Fitting a helical minibinder to a twin-arginine translocation pathway signal protein

This site poses a problem of mixed chemistry. Tryptophans and aliphatic side chains, which favor burial, lie among charged and amide groups, which need water or a polar partner. A binder has to cover the first kind without stranding the second.

The target is a gammaproteobacterial protein annotated as a twin-arginine translocation pathway signal, possibly one domain of it: MTYKKIPYQTCGQILPRFTASDEAKELLNEELSVEQTIQLLQDNALNNDLVQFLAHALPVREAIWWASLCIQLRNDVWNATQAQCIQTAQQWVQAPAEDLRRKAELLSNRLELNCGPSWLAQAIFWNGSGSIVAPDLPAVLPDPFLYAKAVAGSINHAAALPNWEGSEEYYSQSVNYALDIAAGGNGGKG

The starting binder has 65 residues and two helices: MEDEEEIEEEAEKELGKHLRMFAKIVRTHREELTGEDEKSRKLWERLLQSADEILEWLMKQVRKV

Backbone model:
Amino acid sequence: MTYKKIPYQTCGQILPRFTASDEAKELLNEELSVEQTIQLLQDNALNNDLVQFLAHALPVREAIWWASLCIQLRNDVWNATQAQCIQTAQQWVQAPAEDLRRKAELLSNRLELNCGPSWLAQAIFWNGSGSIVAPDLPAVLPDPFLYAKAVAGSINHAAALPNWEGSEEYYSQSVNYALDIAAGGNGGKG
Amino acid sequence: MEDEEEIEEEAEKELGKHLRMFAKIVRTHREELTGEDEKSRKLWERLLQSADEILEWLMKQVRKV
């Protein structure tokens, strides 16, 4: 299977961007293809590592879209502010805009990174298109992969809700969304 | 010159707010490690690892300014 939206060919191009678990480090080596890496992580049920890997493998718009779909798998639990994070992410992906990015900053600050949607909003704020300080100050741009850490944080934080109920299915669906997006889709059946 | 120094100080102050927010989140998560089971501890530790990486990046930016 060809993941045309992943602009890397090997594990070694992605893995150094985050800290993998000891288990994943024992399985993986830098020479594996992206496809081989994904398969090994899936086969060994290393879901957290797989989410981290995919978040750092996907370009920022695809990663944020992916996270928004994953967070929606838990739609039963989100309050109005948390739902705004999801809505803002999907609006931003369709039509990236600075006002949406700054709205996401305010939403994440309000939610204090205590939930998946807050981490999703943080990823939008850190997408790389603008400064992380006030607009009237000299720009400070985020590290190119800071968005990916927030994307992974959002998806993995939501996996534990409530009390890990349904987390196995949640991760299975989350990964399926990512692979469809990586292949050029929009997440499939959505 | 004086205006530039004031602007740099304000940027450093704003980066410091982000730093303190993430430091609070990391500390809170570590103090509130939940679950009586190993699965919960391992997954929260991985989430905290992401927050730690972000915190380290922010600390580097504050020191640069």

All structures and binding changes here are computed by a predictive model, and none is measured. Each variant makes a pair of edits to the binder and is compared with the baseline, the best design so far.

The first variant changes serine 40 to glycine and alanine 51 to asparagine. The bottom line is poorer predicted binding. Ser40 hydrogen-bonds to the target's Trp164, while Ala51 only grazes its Trp119. The variant has no reliable pose, but both new residues favor helices less than the old ones, which may unsettle the second helix.

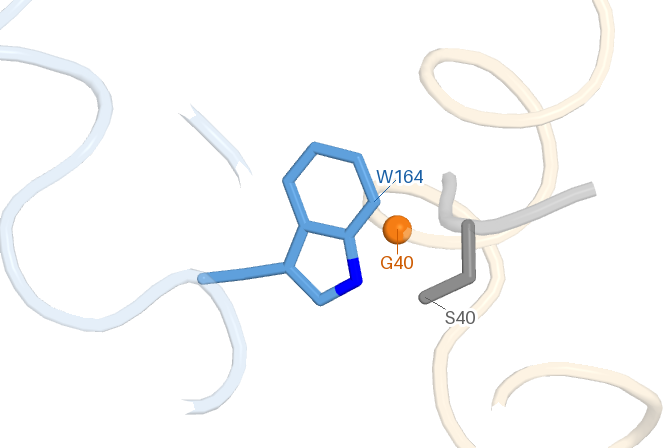
Serine 40 to glycine beside the target's Trp164, with the old side chain gray, the new residue orange and target residues blue. In every panel, a dashed line is a polar contact in that particular model; some don't hold up in repeat predictions, and the text doesn't count them.

With glutamate 14 to valine and methionine 21 to histidine, the binder is predicted to hold less tightly than the baseline, though with some doubt. Val14 keeps the glutamate's packing against the target's Val133 and Leu137. His21 finds no lasting partner where methionine brushed the target's Asn109, and the binder's Trp57 loses touch with the target's Leu141.

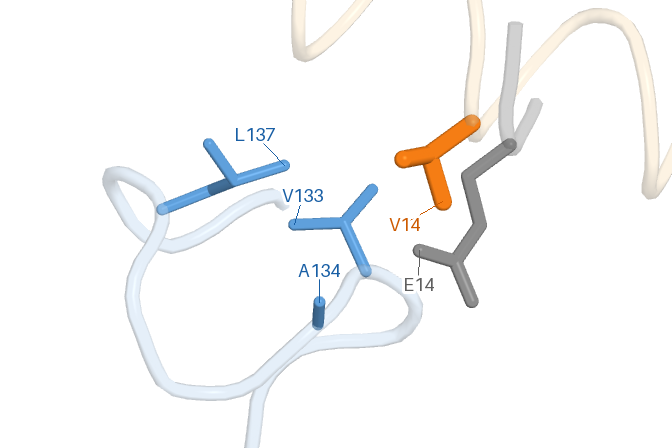
Glutamate 14 to valine near the target's Val133, Ala134 and Leu137.

If leucine 15 to asparagine and arginine 46 to serine are applied, binding is expected to go down. Leu15 rests on the target's Ile132, Val133 and Val140, and Arg46 on its Asn48. The model cannot place this variant with confidence. Plausibly, an amide suits that greasy patch poorly, and serine is too short to replace arginine.

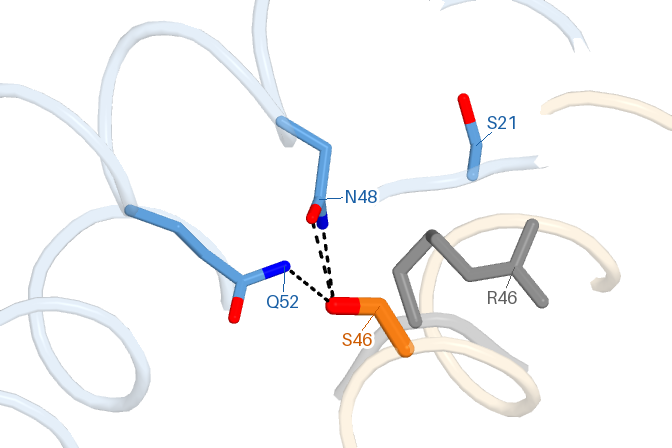
Arginine 46 to serine near the target's Ser21, Asn48 and Gln52.

Per the model, histidine 18 to serine with methionine 21 to glutamate lowers affinity. His18 hydrogen-bonds to the backbone of the target's Ile132, which serine may not reach. Glu21 would bring negative charge toward the target's Glu112. No dependable pose emerges to test either idea.

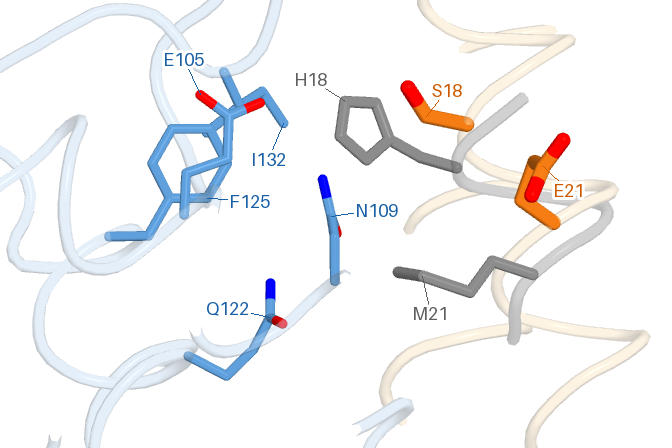
Histidine 18 to serine and methionine 21 to glutamate, with the target's Glu105, Asn109, Gln122, Phe125 and Ile132.

It would seem that leucine 43 to arginine and leucine 58 to tryptophan leave predicted affinity far lower. Leu43 lies against the target's Asn48 and Trp164, and Leu58 just reaches its Ile132. The variant's placement is uncertain, but a long cation and a bulky ring could each crowd a space that accommodates leucine.

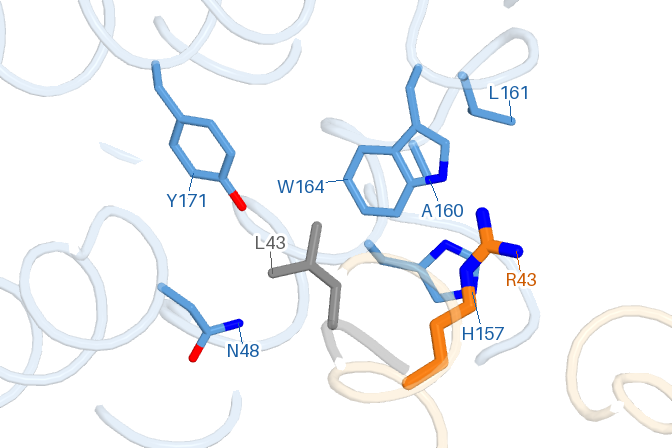
Leucine 43 to arginine, laid onto the earlier pose, near the target's Asn48, His157 and Trp164.

Modelled binding under isoleucine 7 to leucine and glutamine 49 to arginine is about the same. Leu7 still meets the target's Pro138, and Arg49 still meets its Thr19. The binder's Ala11 and Met21 pick up the target's Leu137 and Leu113, respectively, to no evident benefit. These positions appear to tolerate some change, but the starting design remains the baseline.

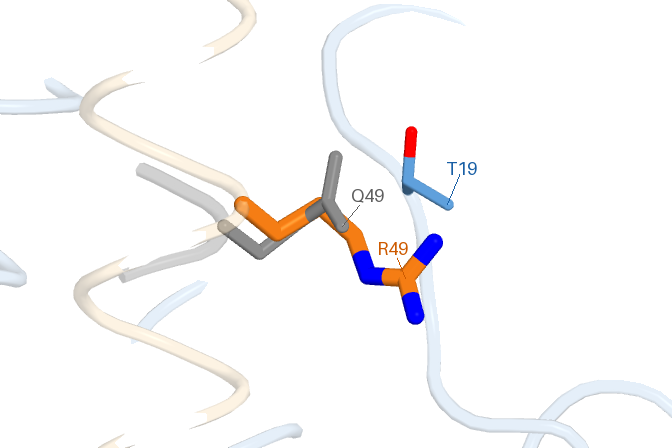
Glutamine 49 to arginine beside the target's Thr19.

The bottom line on glutamate 14 to arginine and lysine 39 to phenylalanine is much poorer predicted binding. Glu14 lies along the target's Val133 and Leu137, and Lys39 along its Trp164. No trustworthy pose results, so the cause is unclear. Offering a ring to a tryptophan is evidently no guarantee of a better design.

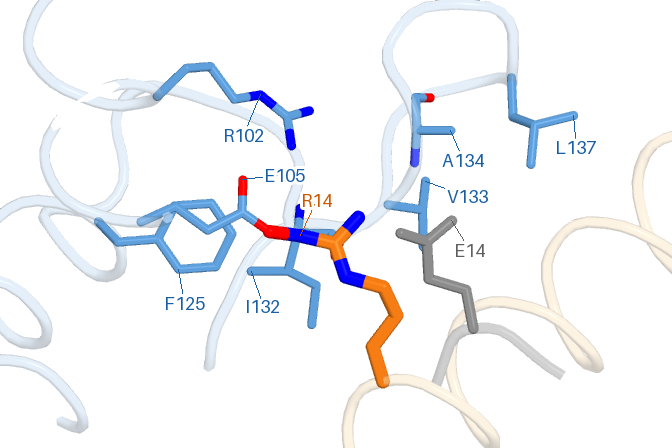
Glutamate 14 to arginine near the target's Arg102, Glu105, Val133 and Leu137.

The variant with methionine 21 to glutamate and leucine 43 to threonine is predicted to bind far less tightly. Its pose is unresolved. Threonine, short and branched close to the backbone, may not reach the target's Trp164 as Leu43 does. Glu21 has now appeared in two weaker variants, though never alone.

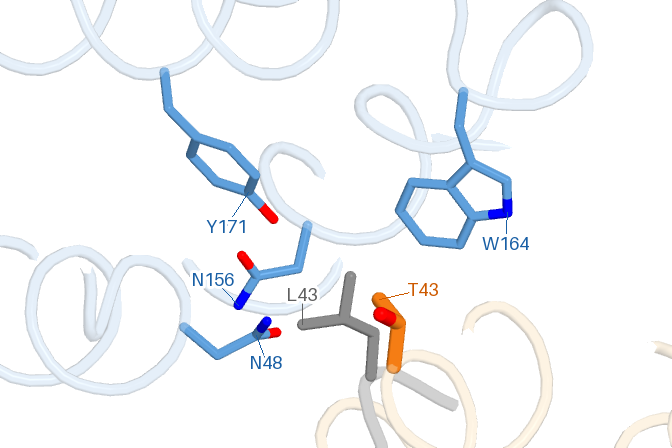
Leucine 43 to threonine near the target's Asn48, Asn156, Trp164 and Tyr171.

Change phenylalanine 22 to alanine and serine 40 to arginine, and computed binding goes down. Phe22 sits against the target's Leu113 and Trp126, and alanine would leave much of that surface uncovered. Arginine also replaces the small hydroxyl that bonds to the target's Trp164. Lacking a credible pose, both explanations remain inferences.

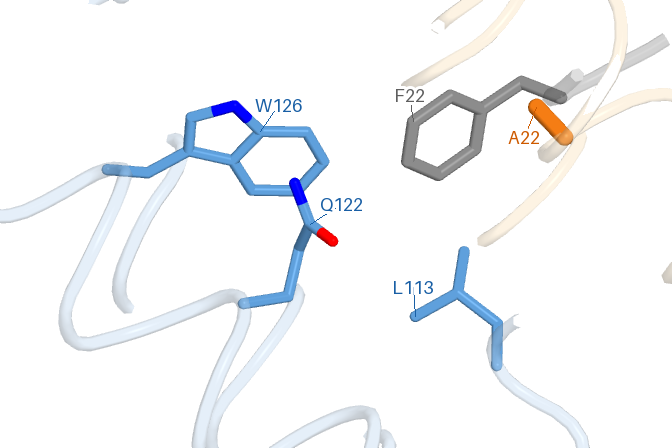
Phenylalanine 22 to alanine near the target's Leu113, Gln122 and Trp126.

According to the model, phenylalanine 22 to tyrosine with serine 40 to histidine boosts affinity greatly. Tyr22 keeps the packing on the target's Leu113 and Trp126, extends it to Trp119, and hydrogen-bonds to Gln122 and Trp126. A hydroxyl-tipped ring seems well matched to an oily surface with polar groups at its edge. His40 trades serine's hydrogen bond for packing against the target's Trp164.

Neighbors adjust too. The binder's His18 gains the target's Phe125, and its Trp44 moves from the target's His157 to Ala160, while Leu15 and Lys39 give up some packing. The credit cannot be divided between the edits, and both enter the new baseline.

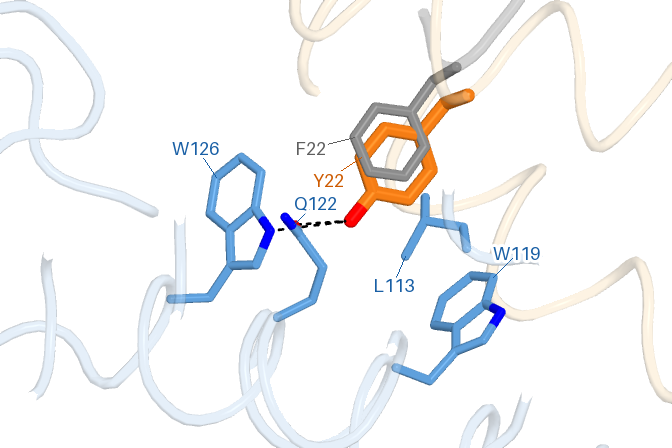
Phenylalanine 22 to tyrosine among the target's Leu113, Trp119, Gln122 and Trp126.

Leucine 15 to lysine and leucine 58 to isoleucine appear to leave predicted affinity much lower. In this baseline, Leu15 covers the target's Ile132 and Val133, and Leu58 touches its Trp126. The variant cannot be placed reliably. Like asparagine earlier, lysine would put a polar group on a hydrophobic patch, and isoleucine's different branching may add to the cost.

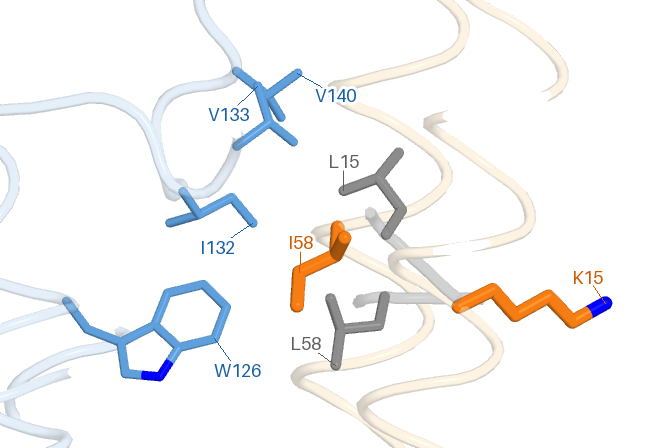
Leucine 15 to lysine and leucine 58 to isoleucine, laid onto the earlier pose, with the target's Trp126, Ile132, Val133 and Val140.

Predicted binding under methionine 21 to isoleucine and leucine 43 to glutamate is severely impaired. Each new residue keeps its predecessor's partner on the target, Leu113 and Trp164 respectively. The losses lie elsewhere, at the target's Trp126, which no longer hydrogen-bonds to the binder's Tyr22 or packs with its Trp57 and Leu58. An edit can preserve its own contacts while more distant ones loosen.

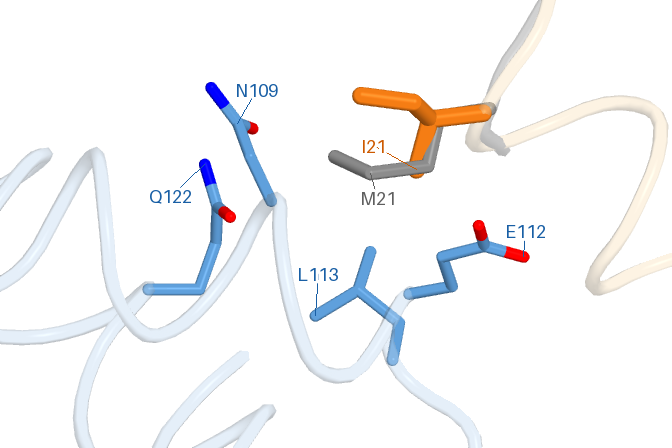
Methionine 21 to isoleucine near the target's Asn109, Glu112, Leu113 and Gln122.

For glutamate 14 to aspartate and glutamate 53 to arginine, the bottom line is far poorer modelled binding. Glu14 here hydrogen-bonds to the backbone of the target's Ala134, which a shorter acid might miss. Glu53 hydrogen-bonds to the target's Thr19 and forms a salt bridge with its Lys149. No firm pose is found, but arginine would presumably turn that attraction into repulsion.

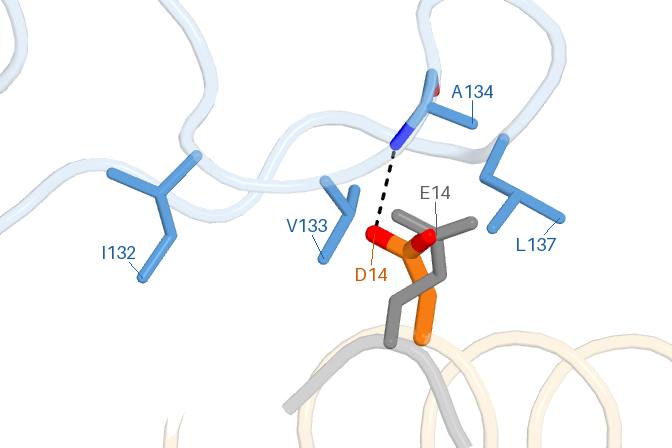
Glutamate 14 to aspartate near the target's Ile132, Val133, Ala134 and Leu137.

The variant with histidine 40 to tryptophan and glutamate 53 to tyrosine is expected to bind much less tightly than the baseline. Trp40 lies on the target's Ala160 instead of Trp164. Tyr53 packs against the target's Leu146 and Lys149 and hydrogen-bonds to its Asp143, but gives up the salt bridge and the bonds to Thr19. The binder's Tyr22 also loses its bond to the target's Trp126. The new contacts apparently cannot repay these losses.

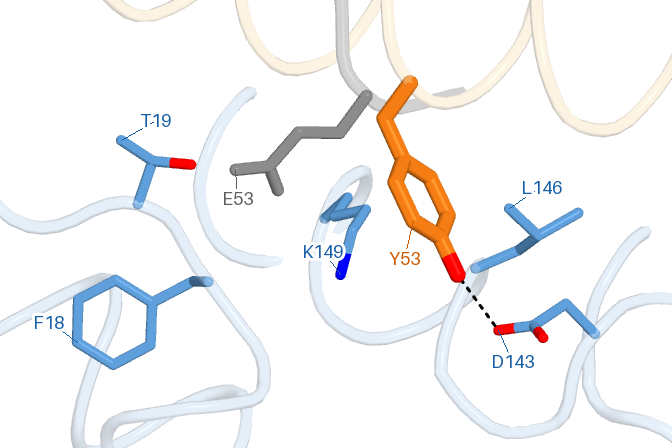
Glutamate 53 to tyrosine near the target's Thr19, Asp143, Leu146 and Lys149.

If methionine 21 to phenylalanine and leucine 58 to asparagine are applied, predicted binding falls steeply, and the pose becomes uncertain. Met21 rests on the target's Leu113 and Leu58 on its Trp126. A rigid ring may fit less easily than flexible methionine, and an amide is a poor substitute for leucine's nonpolar surface.

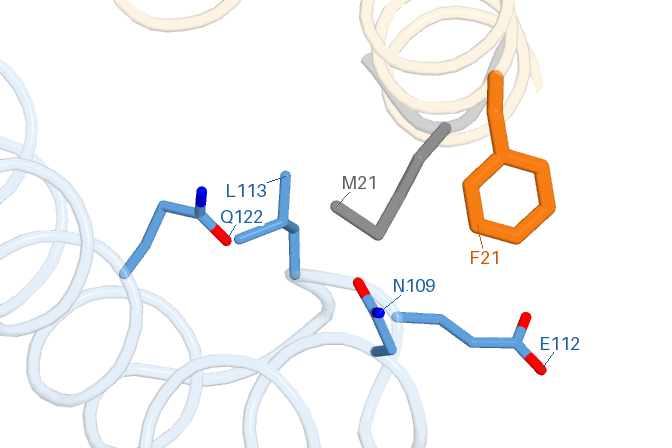
Methionine 21 to phenylalanine near the target's Asn109, Glu112, Leu113 and Gln122.

Per the model, arginine 46 to tryptophan with tryptophan 57 to tyrosine sharply lowers affinity. In the baseline, Arg46 forms a salt bridge with the target's Asp49 and bonds to the backbone of its Thr19. Trp57 nestles among the target's Trp126, Ile132, Leu141, Pro142 and Leu146 and hydrogen-bonds to its Asp143. The variant has no settled pose, but removing the charge and shrinking the ring could each be costly.

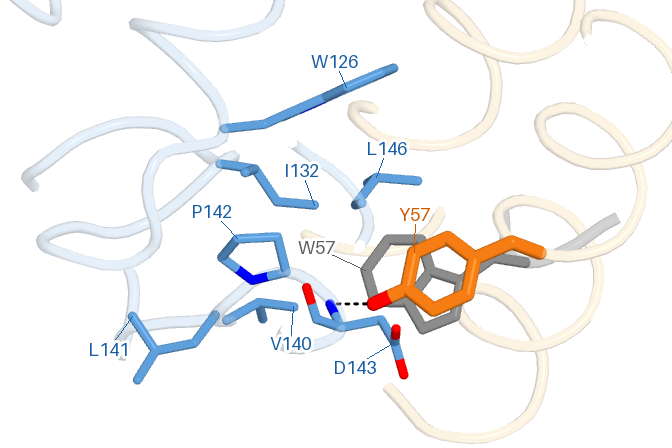
Tryptophan 57 to tyrosine among the target's Trp126, Ile132, Leu141, Pro142, Asp143 and Leu146.

It would seem that leucine 43 to histidine and serine 50 to leucine leave predicted affinity higher. His43 keeps contact with the target's Trp164, and also packs on its Asn156 and hydrogen-bonds to that residue's backbone. A compact polar ring may suit this spot in a way that arginine, threonine and glutamate do not. Leu50 gives up serine's hydrogen bonds to the target's Gln52 and nearby backbone, and packs against its Gln52, Lys149 and Ala152.

The pose also shifts. The binder's Asp3, Glu6 and Ile7 gain contacts at the target's Leu137 and Pro138, while Glu14 leaves that loop. The gain belongs to the pair of edits, and both carry forward as the baseline.

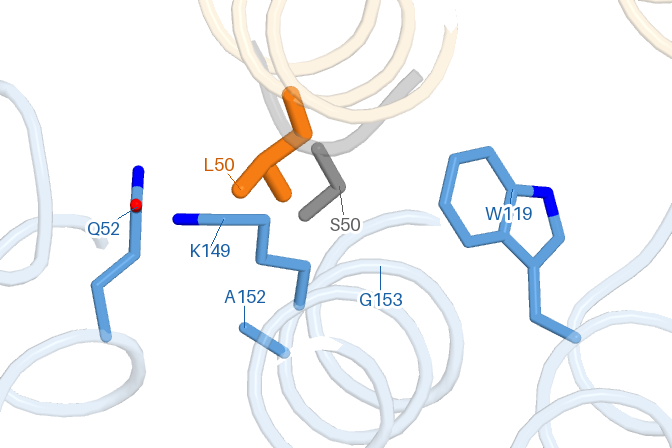
Serine 50 to leucine among the target's Gln52, Trp119, Lys149, Ala152 and Gly153.

Computed binding under histidine 18 to arginine and glutamate 53 to aspartate is heavily impaired. His18 now packs on the target's Leu113 and Trp126. In another shift of pose, Arg18 instead meets the target's Phe125 and Ile132 backbone and pairs with its Glu105, but comes close to the like charge of its Arg102. Asp53 keeps the salt bridge to the target's Lys149 but loses the bond to its Thr19, suggesting that length matters along with charge.

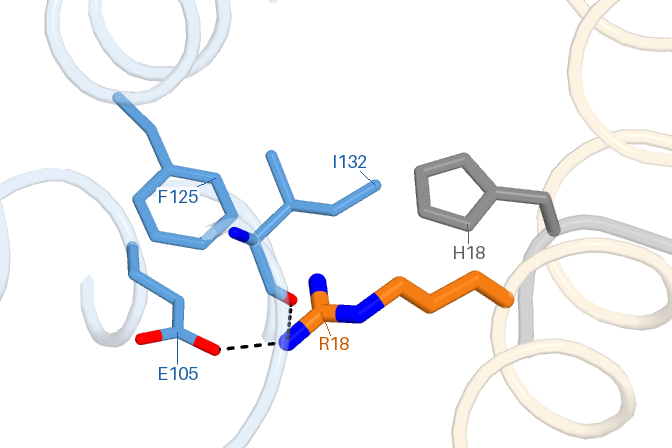
Histidine 18 to arginine, with the old binder laid onto the new pose, near the target's Glu105, Phe125 and Ile132.

The best design overall carries phenylalanine 22 to tyrosine, serine 40 to histidine, leucine 43 to histidine and serine 50 to leucine. It has a confidently modelled interface and is predicted to bind far better than the start: MEDEEEIEEEAEKELGKHLRMYAKIVRTHREELTGEDEKHRKHWERLLQLADEILEWLMKQVRKV

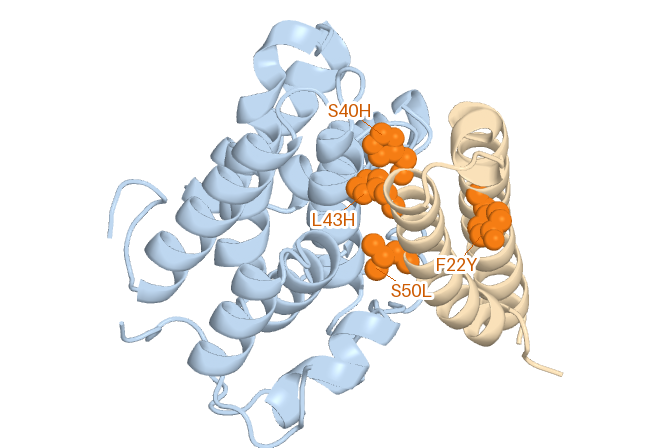
The final complex, target pale blue and binder pale orange, with side chains that differ from the start as orange spheres.

The predictions favor a second helix that combines nonpolar packing with well-placed charges, although paired edits leave each residue's share uncertain. The binder's Trp57 fills the hollow by the target's Ile132 and Leu146, while its Leu47, Leu50 and Ile54 cover the surface around the target's Trp119, Lys149 and Gly153. Its His40, His43 and Trp44 gather rings around the target's Trp164. Position 53 seems to need a full-length glutamate for the target's Lys149 and Thr19, and position 46 an arginine for the target's Asp49.

On the first helix, the favored design keeps His18 and flexible Met21 against the target's Leu113. Tyr22 accompanies the largest predicted gain, although its contacts do not persist in the final pose. The predictions argue against polar residues at binder position 15, replacing Leu58, shrinking the binder's aromatic residues, and trading an established polar contact for extra bulk.